The surface that this nanobody covered on ThiS, a thiamine biosynthesis protein from Chloroflexota, was made mostly of beta strands and their adjoining loops. It was rich in alanine and valine, with a glutamate and a lysine among them.

Target sequence: MRETKITVNGEDQPYREQTVAELLAMQGIAPDQAGIAVAVNGKVIVRGRWQEHRLQPNDRVEIVKAVAGG

Starting nanobody: EVQLVESGGGLVQPGGSLRLSCAASGFTFSEAHMSWVRQAPGKGLEWVAFILKWNGYTDYVDSVKGRFTISRDNAKKSLYLQMNSLRAEDTAVYYCAKASTTRGGPDSRGQGTLVTVSS

Predicted starting complex, target first:
């Protein structure tokens, strides 16, 4: 089989040991950036827990930006 | 076609209250994360609050926490912002917006409604 994965906004990427905060940093999202929400498997991970929440294989991650670029 | 129409703005004294409304059409409202953003005179857009489709989770920019409440009514396809304890710094054009994912549409917002907080 393929390597274990997560999905981020519907796109697969390889699973690796990382927190929500580390995933957001890879997306260029600063830890204090306003208007960002994250859900894992349909459950919101609040900002205060981003640095402690570790992703698991097959997690479905959705990153929401409240302000669209315009 | 996505359409968002804001209303409820006006002139109010500091310490006053306003309730903004947003009528949505052209998309499945219940499947959208929604937000209010604002633009003060001479400044860029600032995110104010969002409400997610999941359980109605909400969050706010720090400057409005405890004073503003975002809510939605999926049956009426409507988004609301209750603004209490208004300050001069809250003066802005307020926009209802469809919050996007990194793959979502970036420009879905209405024409805005002006809120002026002044003595």
């Amino acid at each position: 089989m393929r390597e274990t994965k997560i999905t981020v906004n519907g796109e697969d990427q390889p699973y690796r040991e990382q927190t929500v905060a580390e995933l957001l940093a890879m997306q260029g999202i600063a830890p204090d950036q306003a208007g960002i929400a994250v859900a894992v498997n349909g459950k919101v991970i609040v900002r205060g827990r981003w640095q402690e929440h570790r992703l698991q294989p097959n997690d479905r991650v959705e990153i929401v930006k409240a302000v669209a670029g315009g | 076609e996505v359409q968002l129409v804001e209303s409820g703005g006006g002139l109010v004294q500091p310490g006053g209250s306003l309730r903004l409304s947003c009528a949505a059409s052209g998309f499945t409202f219940s499947e959208a994360h929604m937000s209010w953003v604002r633009q003060a005179p001479g400044k860029g857009l600032e995110w104010v609050a969002f409400i997610l489709k999941w359980n109605g989770y909400t969050d706010y920019v720090d400057s409005v926490k405890g004073r503003f409440t975002i809510s939605r009514d999926n049956a009426k396809k409507s988004l609301y912002l209750q603004m209490n304890s208004l300050r001069a710094e809250d003066t802005a054009v307020y926009y209802c917006a469809k919050a996007s994912t990194t793959r979502g549409g970036p420009d879905s917002r209405g024409q805005g409604t002006l809120v002026t907080v002044s003595s």

Every structure and every effect on binding described here was computed, and none was measured. Residues are numbered sequentially along each chain, without an antibody numbering scheme.

At the start, the binder's CDR2 laid Phe50, Leu52, Trp54 and Tyr57 across a target patch that included Ala37, Ala39, Val44 and Val64. Framework Trp47 covered the target's Ala34, Gly35 and Ala66, His33 of CDR1 rested on target Val64, and Ser100 of CDR3 shared a backbone hydrogen bond with target Lys65. All substitutions were in the binder, each made on the running best.

## Design 1: A99V

Ala99, in CDR3, only grazed the target's Val64, Lys65 and Ala66. Valine was predicted to be advantageous, and this design became the running best. Val99 touched the same residues just as lightly, while binder Ser100 lost its hydrogen bond. A larger nonpolar side chain may have filled the space better, though the contacts did not show it.

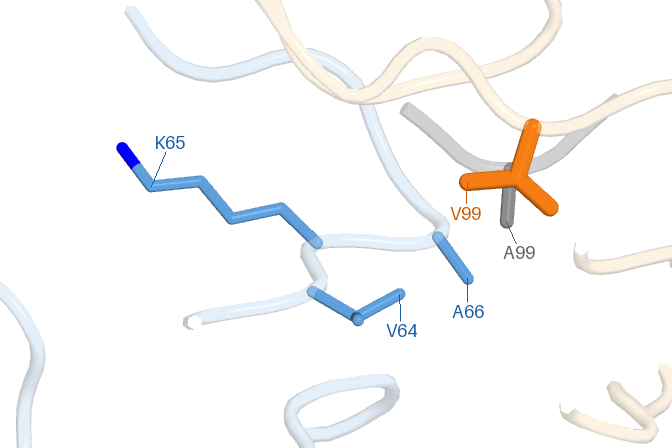
A99V beside target Val64, Lys65 and Ala66, with the old side chain gray, the new one orange and the target's residues blue. Dashes in these pictures mark polar contacts in a single prediction; the text counts only contacts that most of the models share.

## Design 2: F50T, W54S and N55D

In CDR2, Phe50 lay against the target's Gly35, Ile36, Ala37 and Ala66. Trp54 covered target Ala39, Val44, Glu62 and Val64, with a hydrogen bond to the glutamate, while Asn55 had no lasting contact. The design came out behind in the prediction. Thr50 only brushed the target, Ser54 and Asp55 held nothing, and the binder shifted. New contacts, including a salt bridge from its Lys53 to target Glu62, apparently could not replace two aromatic side chains.

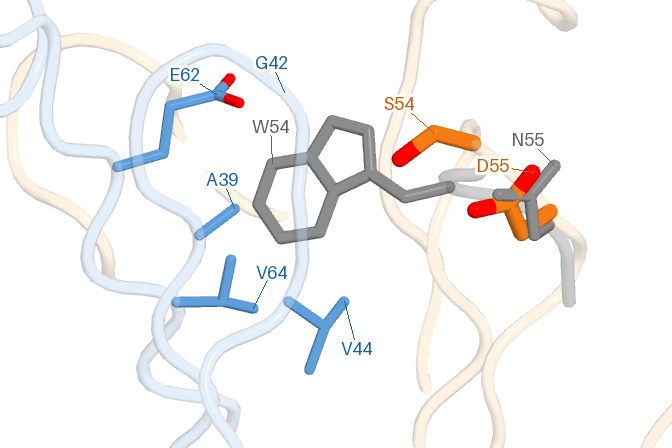
W54S and N55D with target Ala39, Gly42, Val44, Glu62 and Val64.

## Design 3: W54S

Here serine alone replaced Trp54, whose ring spanned the target's Ala39, Val44, Glu62 and Val64. This was predicted to impair binding. Ser54 kept no steady contact, although binder Leu52 settled on target Ala37 and binder Thr101 gained a backbone hydrogen bond to target Asn9. Serine was probably too short and polar to cover the patch.

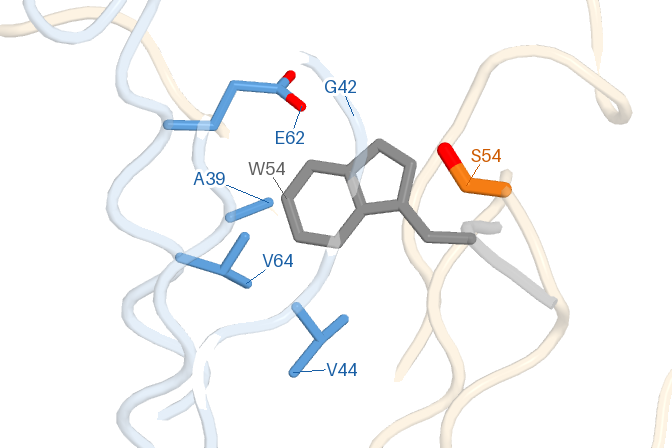
W54S with target Ala39, Gly42, Val44, Glu62 and Val64.

## Design 4: W54G

Glycine removed the same tryptophan side chain entirely, along with its hydrogen bond to target Glu62. The prediction placed this design behind the running best. Gly54 did not engage the target, and a new contact between binder Pro106 and target Val67 did not compensate. With serine and glycine faring alike, the missing ring was the likely cause.

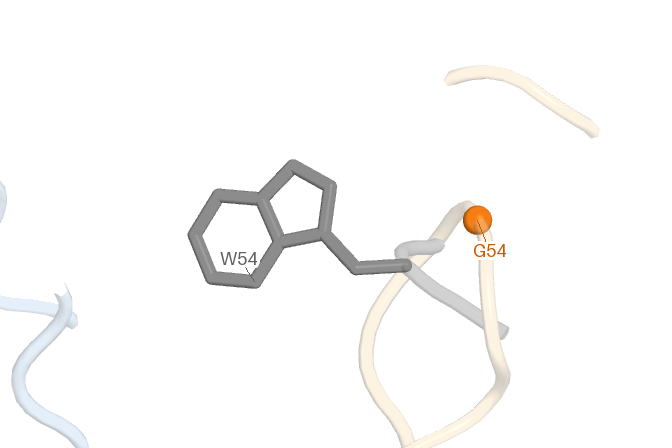
W54G, with the old binder laid onto the new pose and no target residue close enough to draw.

## Design 5: G104L

Gly104, in CDR3, skimmed the target's Lys65 and Ala68. Leucine was predicted to improve binding and was carried forward with Val99. Leu104 had no consistent partner on the target in this model, so the contacts left the gain unexplained. One possibility is that replacing a flexible glycine steadied the loop.

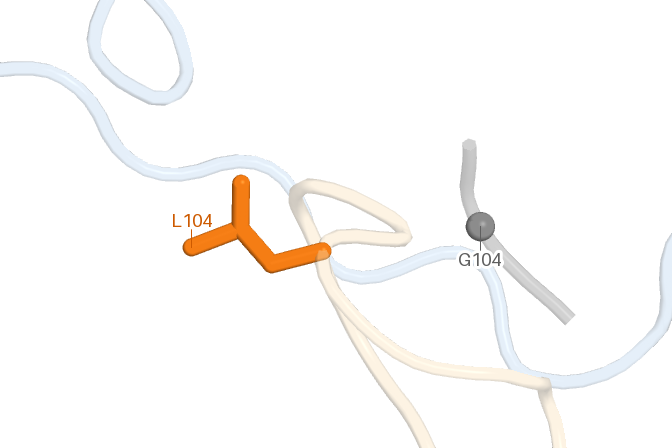
G104L, with the old binder laid onto the new pose and no target residue near enough to show.

## Design 6: S35Y, L52I and Y57R

The binder's Ser35 lightly touched target Ala66, its Leu52 grazed target Ala37 and Val64, and its Tyr57 rested on target Val44. Together the substitutions were predicted to be severely damaging. The binder could no longer be placed reliably. Added bulk at 35 or charge at 57 might have been responsible, but this design could not separate the three changes.

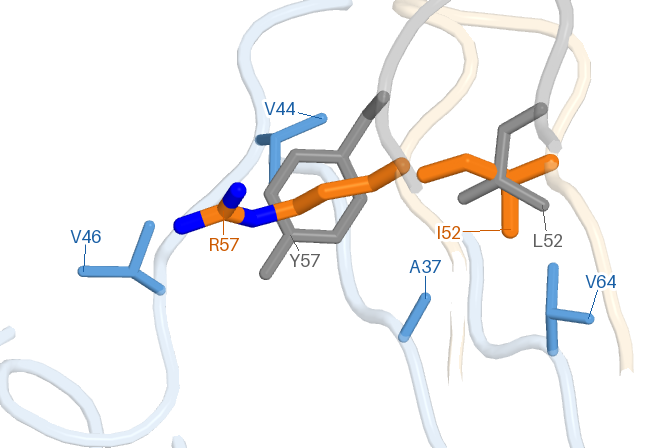
L52I and Y57R with target Ala37, Val44, Val46 and Val64.

## Design 7: H33N

His33, in CDR1, leaned on the target's Val64. Asparagine came out ahead in the prediction and joined the running best. Asn33 made only slight contact with that valine, but CDR2 gained: Lys53 formed a salt bridge with target Glu62, Trp54 reached target Gly42, and Tyr57 reached target Val46. The smaller side chain may have let the neighboring loop sit closer.

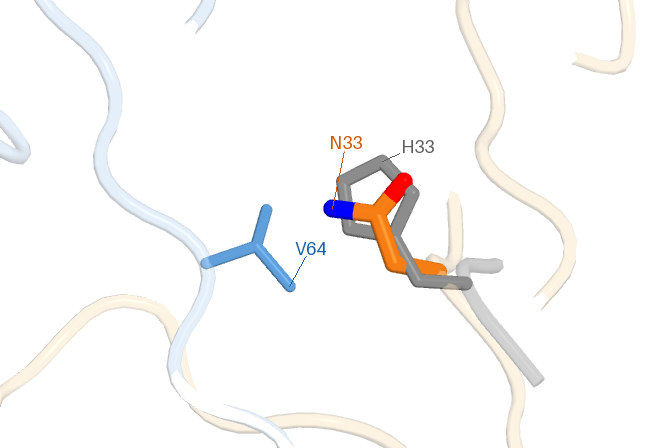
H33N beside target Val64.

## Design 8: W54S

Binder Trp54 now covered the target's Ala39, Gly42, Val44, Glu62 and Val64. In this setting serine was predicted to impair binding greatly, and no dependable arrangement of the complex emerged. The penalty exceeded that of the earlier W54S, suggesting that the interface had come to rely more heavily on the tryptophan.

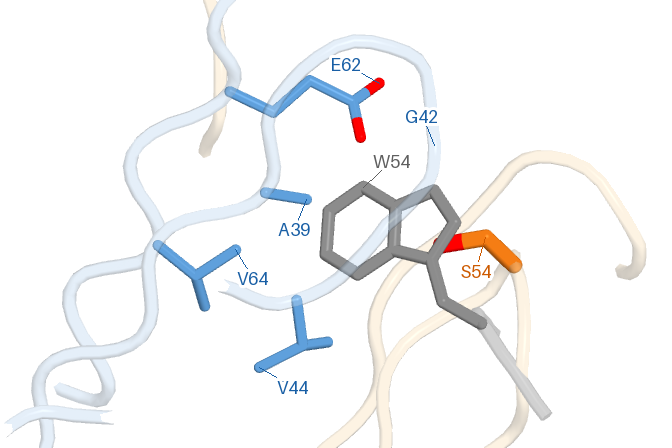
W54S among target Ala39, Gly42, Val44, Glu62 and Val64.

## Design 9: Y57L

The ring of Tyr57, in CDR2, lay across the target's Val44 and Val46. With leucine, the design fell far behind in the prediction. Leu57 retained only Val44, and binder Val99 lost its hold on target Ala66, although binder Trp47 reached target Ala68. Nonpolar character alone seemed insufficient without the length and flat face of tyrosine.

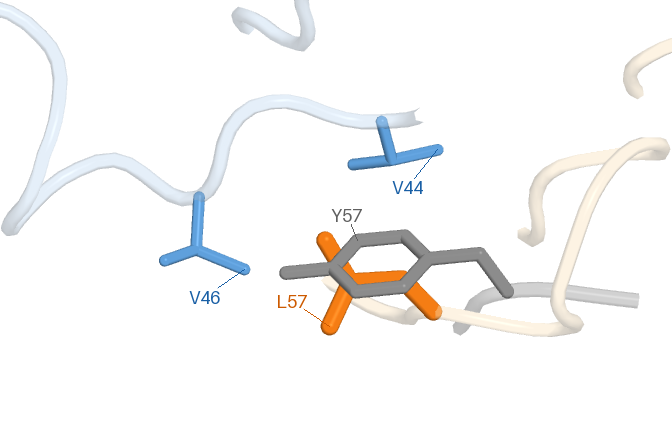
Y57L beside target Val44 and Val46.

## Design 10: Y57R

Arginine next took the place of Tyr57 over the same two target valines. It was predicted to be highly damaging, and the binder's placement became too uncertain to assign contacts. Arginine had ample reach, but its charged tip was probably a poor partner for hydrocarbon side chains.

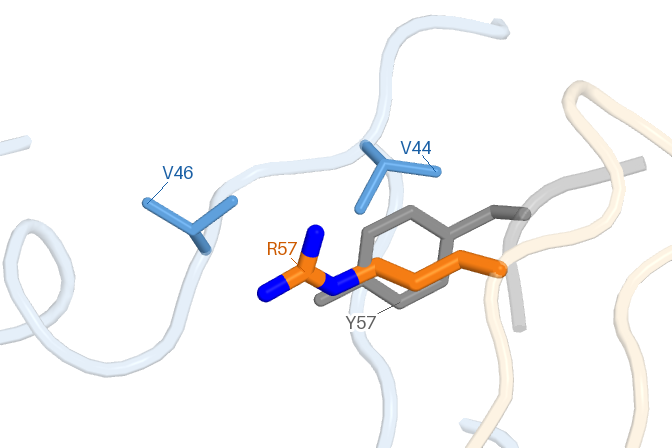
Y57R beside target Val44 and Val46.

## Design 11: F50N

Phe50, at the start of CDR2, covered the target's Gly35, Ile36 and Ala37. The substitution was predicted to impair binding. Asn50 merely brushed target Gly35 and Ala66, while binder Leu52 picked up target Ala37. Glycine and alanine leave a shallow surface, which a flat ring probably covered better than a small polar amide.

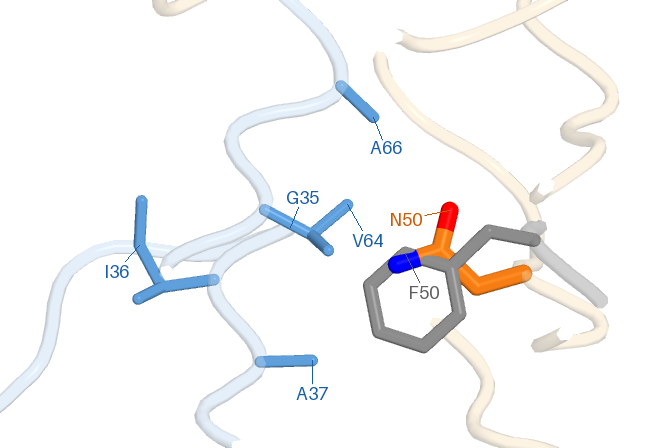
F50N with target Gly35, Ile36, Ala37, Val64 and Ala66.

## Design 12: P106F

Pro106, in CDR3, made glancing contact with the target's Lys65, Ala66 and Val67. Phenylalanine was predicted to be tolerated, with essentially no change, and the running best kept proline. Phe106 lay against target Ala66, Val67 and Ala68, and binder Phe50 gained target Val64. However, binder Tyr57 lost target Val46 and binder Thr101 lost its hydrogen bond to target Asn9, so gains and losses may have canceled.

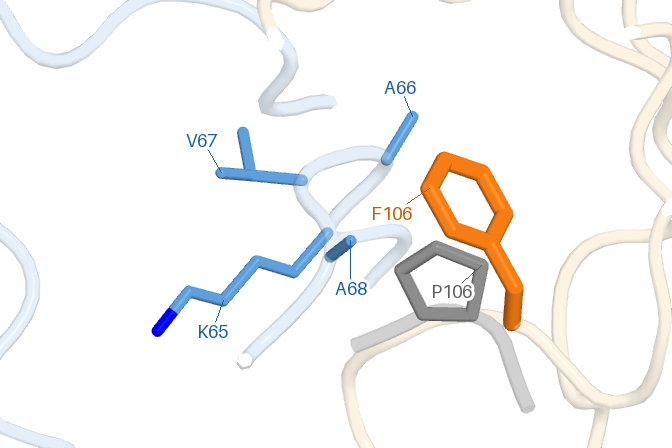
P106F with target Lys65, Ala66, Val67 and Ala68.

## Design 13: W54S, L104I and P106I

Of these binder residues, Trp54 covered its broad patch around target Val44 and Val64, Leu104 had no stable contact, and Pro106 skimmed target Lys65 through Val67. The combination came out far behind in the prediction, with no trustworthy placement of the binder. W54S alone had done the same to this running best, so little could be learned about either isoleucine.

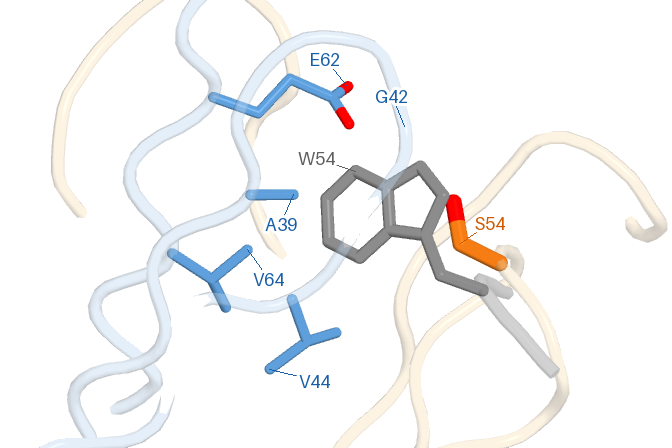
W54S with target Ala39, Gly42, Val44, Glu62 and Val64.

## Design 14: F50W

A larger ring replaced binder Phe50 over the target's Gly35, Ile36 and Ala37. Tryptophan was predicted to be very damaging. It kept those contacts and added target Val64, Lys65 and Ala66, but binder Tyr57 lost target Val46 and binder Val99 lost target Ala66. The extra bulk seemingly won its contacts at the expense of the surrounding fit.

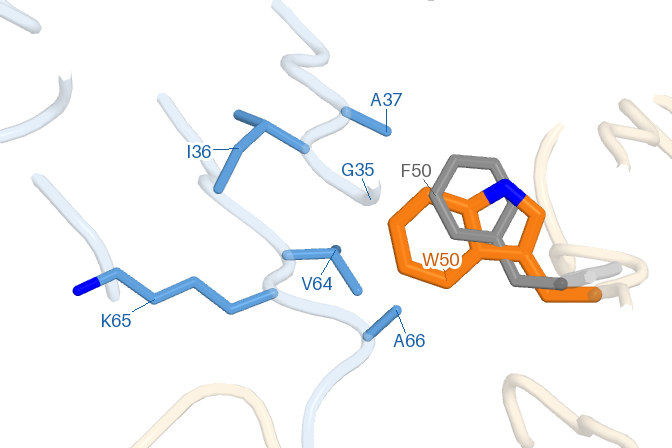
F50W with target Gly35, Ile36, Ala37, Val64, Lys65 and Ala66.

## Design 15: N33A, S35Q and K53G

In CDR1, Asn33 and Ser35 lightly touched target Val64 and Ala66, respectively, while Lys53 in CDR2 paired with target Glu62. Binding was predicted to be sharply impaired, and the complex could not be modeled with confidence. Glycine could not supply the salt bridge and glutamine may have crowded the interface, but none of these substitutions was tested alone.

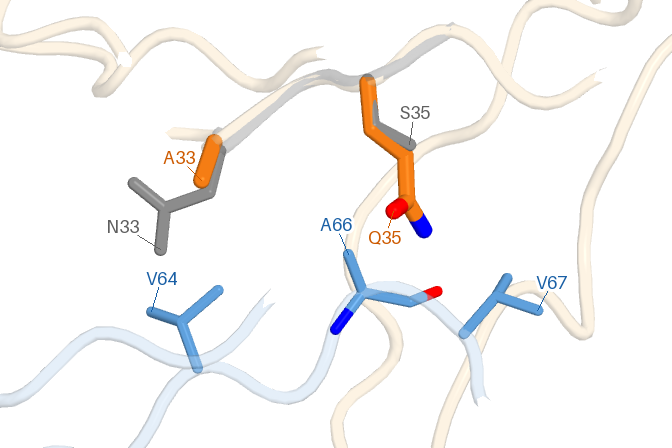
N33A and S35Q with target Val64, Ala66 and Val67, the variant laid onto the earlier design's pose.

## Design 16: V99I, T101H and P106I

Within CDR3, Val99 sat against target Val64 and Ala66, Thr101 made a backbone hydrogen bond to target Asn9, and Pro106 grazed target Lys65 through Val67. This set was predicted to be advantageous and became the running best. Ile99 kept both contacts, His101 only brushed Asn9, and Ile106 rested on Ala66. Binder Phe50 gained target Val64, while binder Tyr57 lost target Val46. Fuller nonpolar packing around Ala66 was a plausible reason, though no single substitution could take the credit.

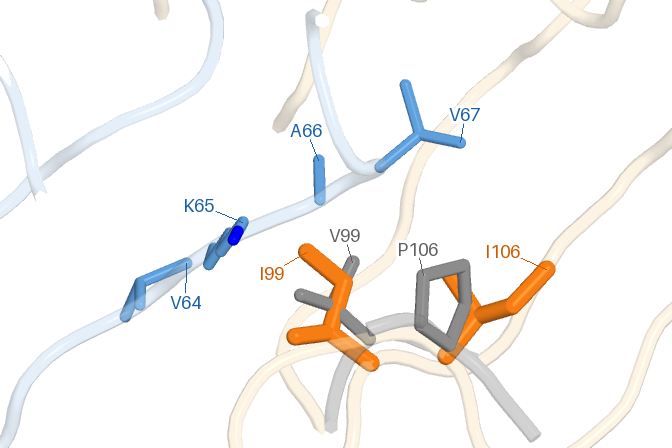
V99I and P106I with target Val64, Lys65, Ala66 and Val67.

## Design 17: I99S

Binder Ile99 pressed against the target's Val64 and Ala66. Serine left the design far behind in the prediction. Ser99 had no lasting contact and the binder shifted. Among other rearrangements, its Asp59 gained a hydrogen bond to the backbone of target Gly35, but its Phe50 lost target Ile36 and its Lys53 lost the salt bridge. A branched nonpolar residue at 99 probably helped position the whole interface.

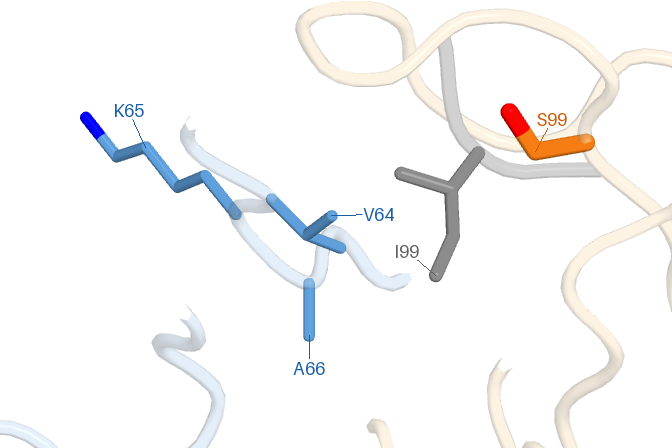
I99S beside target Val64, Lys65 and Ala66.

## Design 18: F50N

By now binder Phe50 touched the target's Val64 and Ala66 as well as Gly35, Ile36 and Ala37. Asparagine was again predicted to be damaging. Only faint contacts survived at position 50. Binder Asn33 closed onto target Val64 and binder Tyr57 regained target Val46, apparently too little to offset the missing ring.

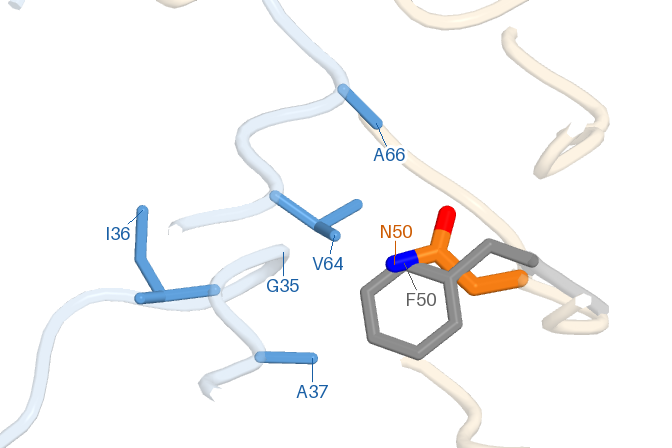
F50N among target Gly35, Ile36, Ala37, Val64 and Ala66.

## Design 19: F50L

Leucine replaced Phe50 on that same target patch, keeping the position nonpolar. It came out behind in the prediction. Leu50 held target Gly35 and Ala66, leaving target Val64 to binder Asn33 and target Ala37 to binder Leu52. Since both smaller and larger replacements had fared worse, the site appeared to suit phenylalanine's particular size and shape.

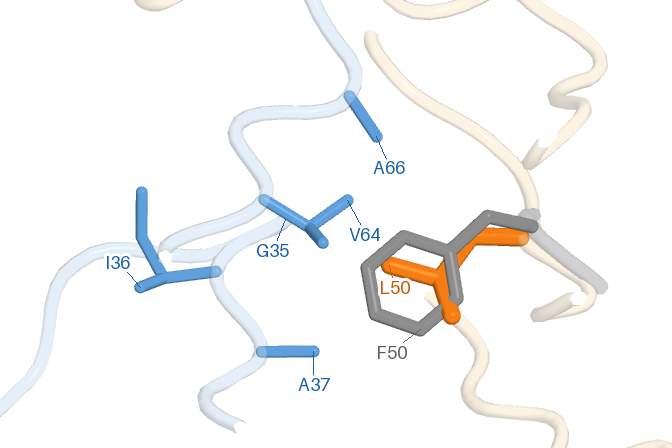
F50L with target Gly35, Ile36, Ala37, Val64 and Ala66.

## The interface as a whole

The overall best was design 16: EVQLVESGGGLVQPGGSLRLSCAASGFTFSEANMSWVRQAPGKGLEWVAFILKWNGYTDYVDSVKGRFTISRDNAKKSLYLQMNSLRAEDTAVYYCAKISHTRLGIDSRGQGTLVTVSS

It differed from the start by H33N, A99I, T101H, G104L and P106I, and came out far ahead of it in the prediction, with a confidently modeled interface. In this complex binder Leu104 did lie against target Ile63 and Lys65, and binder Gly105 shared a backbone hydrogen bond with that lysine.

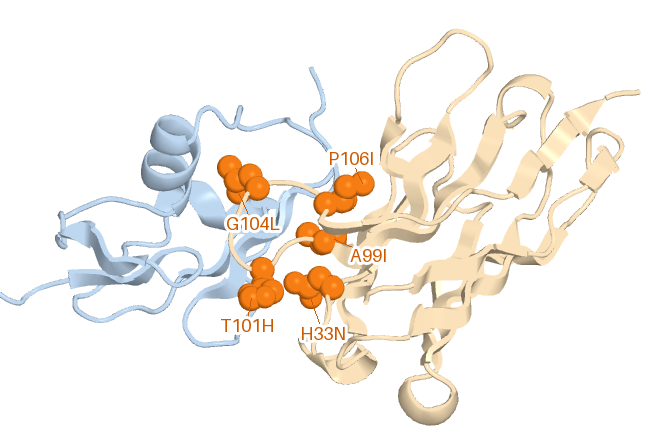
The whole final complex, with the target pale blue, the binder pale orange and the side chains that differ from the start as orange spheres.

The predictions favored a binder that covered this target's small nonpolar residues with well-fitted aromatic rings: Phe50 over target Gly35 through Ala37, Trp54 across target Ala39, Val44 and Val64, and Tyr57 on target Val44. Binder Trp47, Leu52 and Lys53, the last paired with target Glu62, supported them, though none was varied alone. In CDR3 the predictions preferred valine or isoleucine at 99, against target Val64 and Ala66, and leucine over glycine at 104, while position 106 accepted larger nonpolar side chains. In CDR1 they preferred asparagine to histidine at 33. They argued against small residues at 54, leucine or arginine at 57, serine at 99, and either shrinking or enlarging the phenylalanine at 50.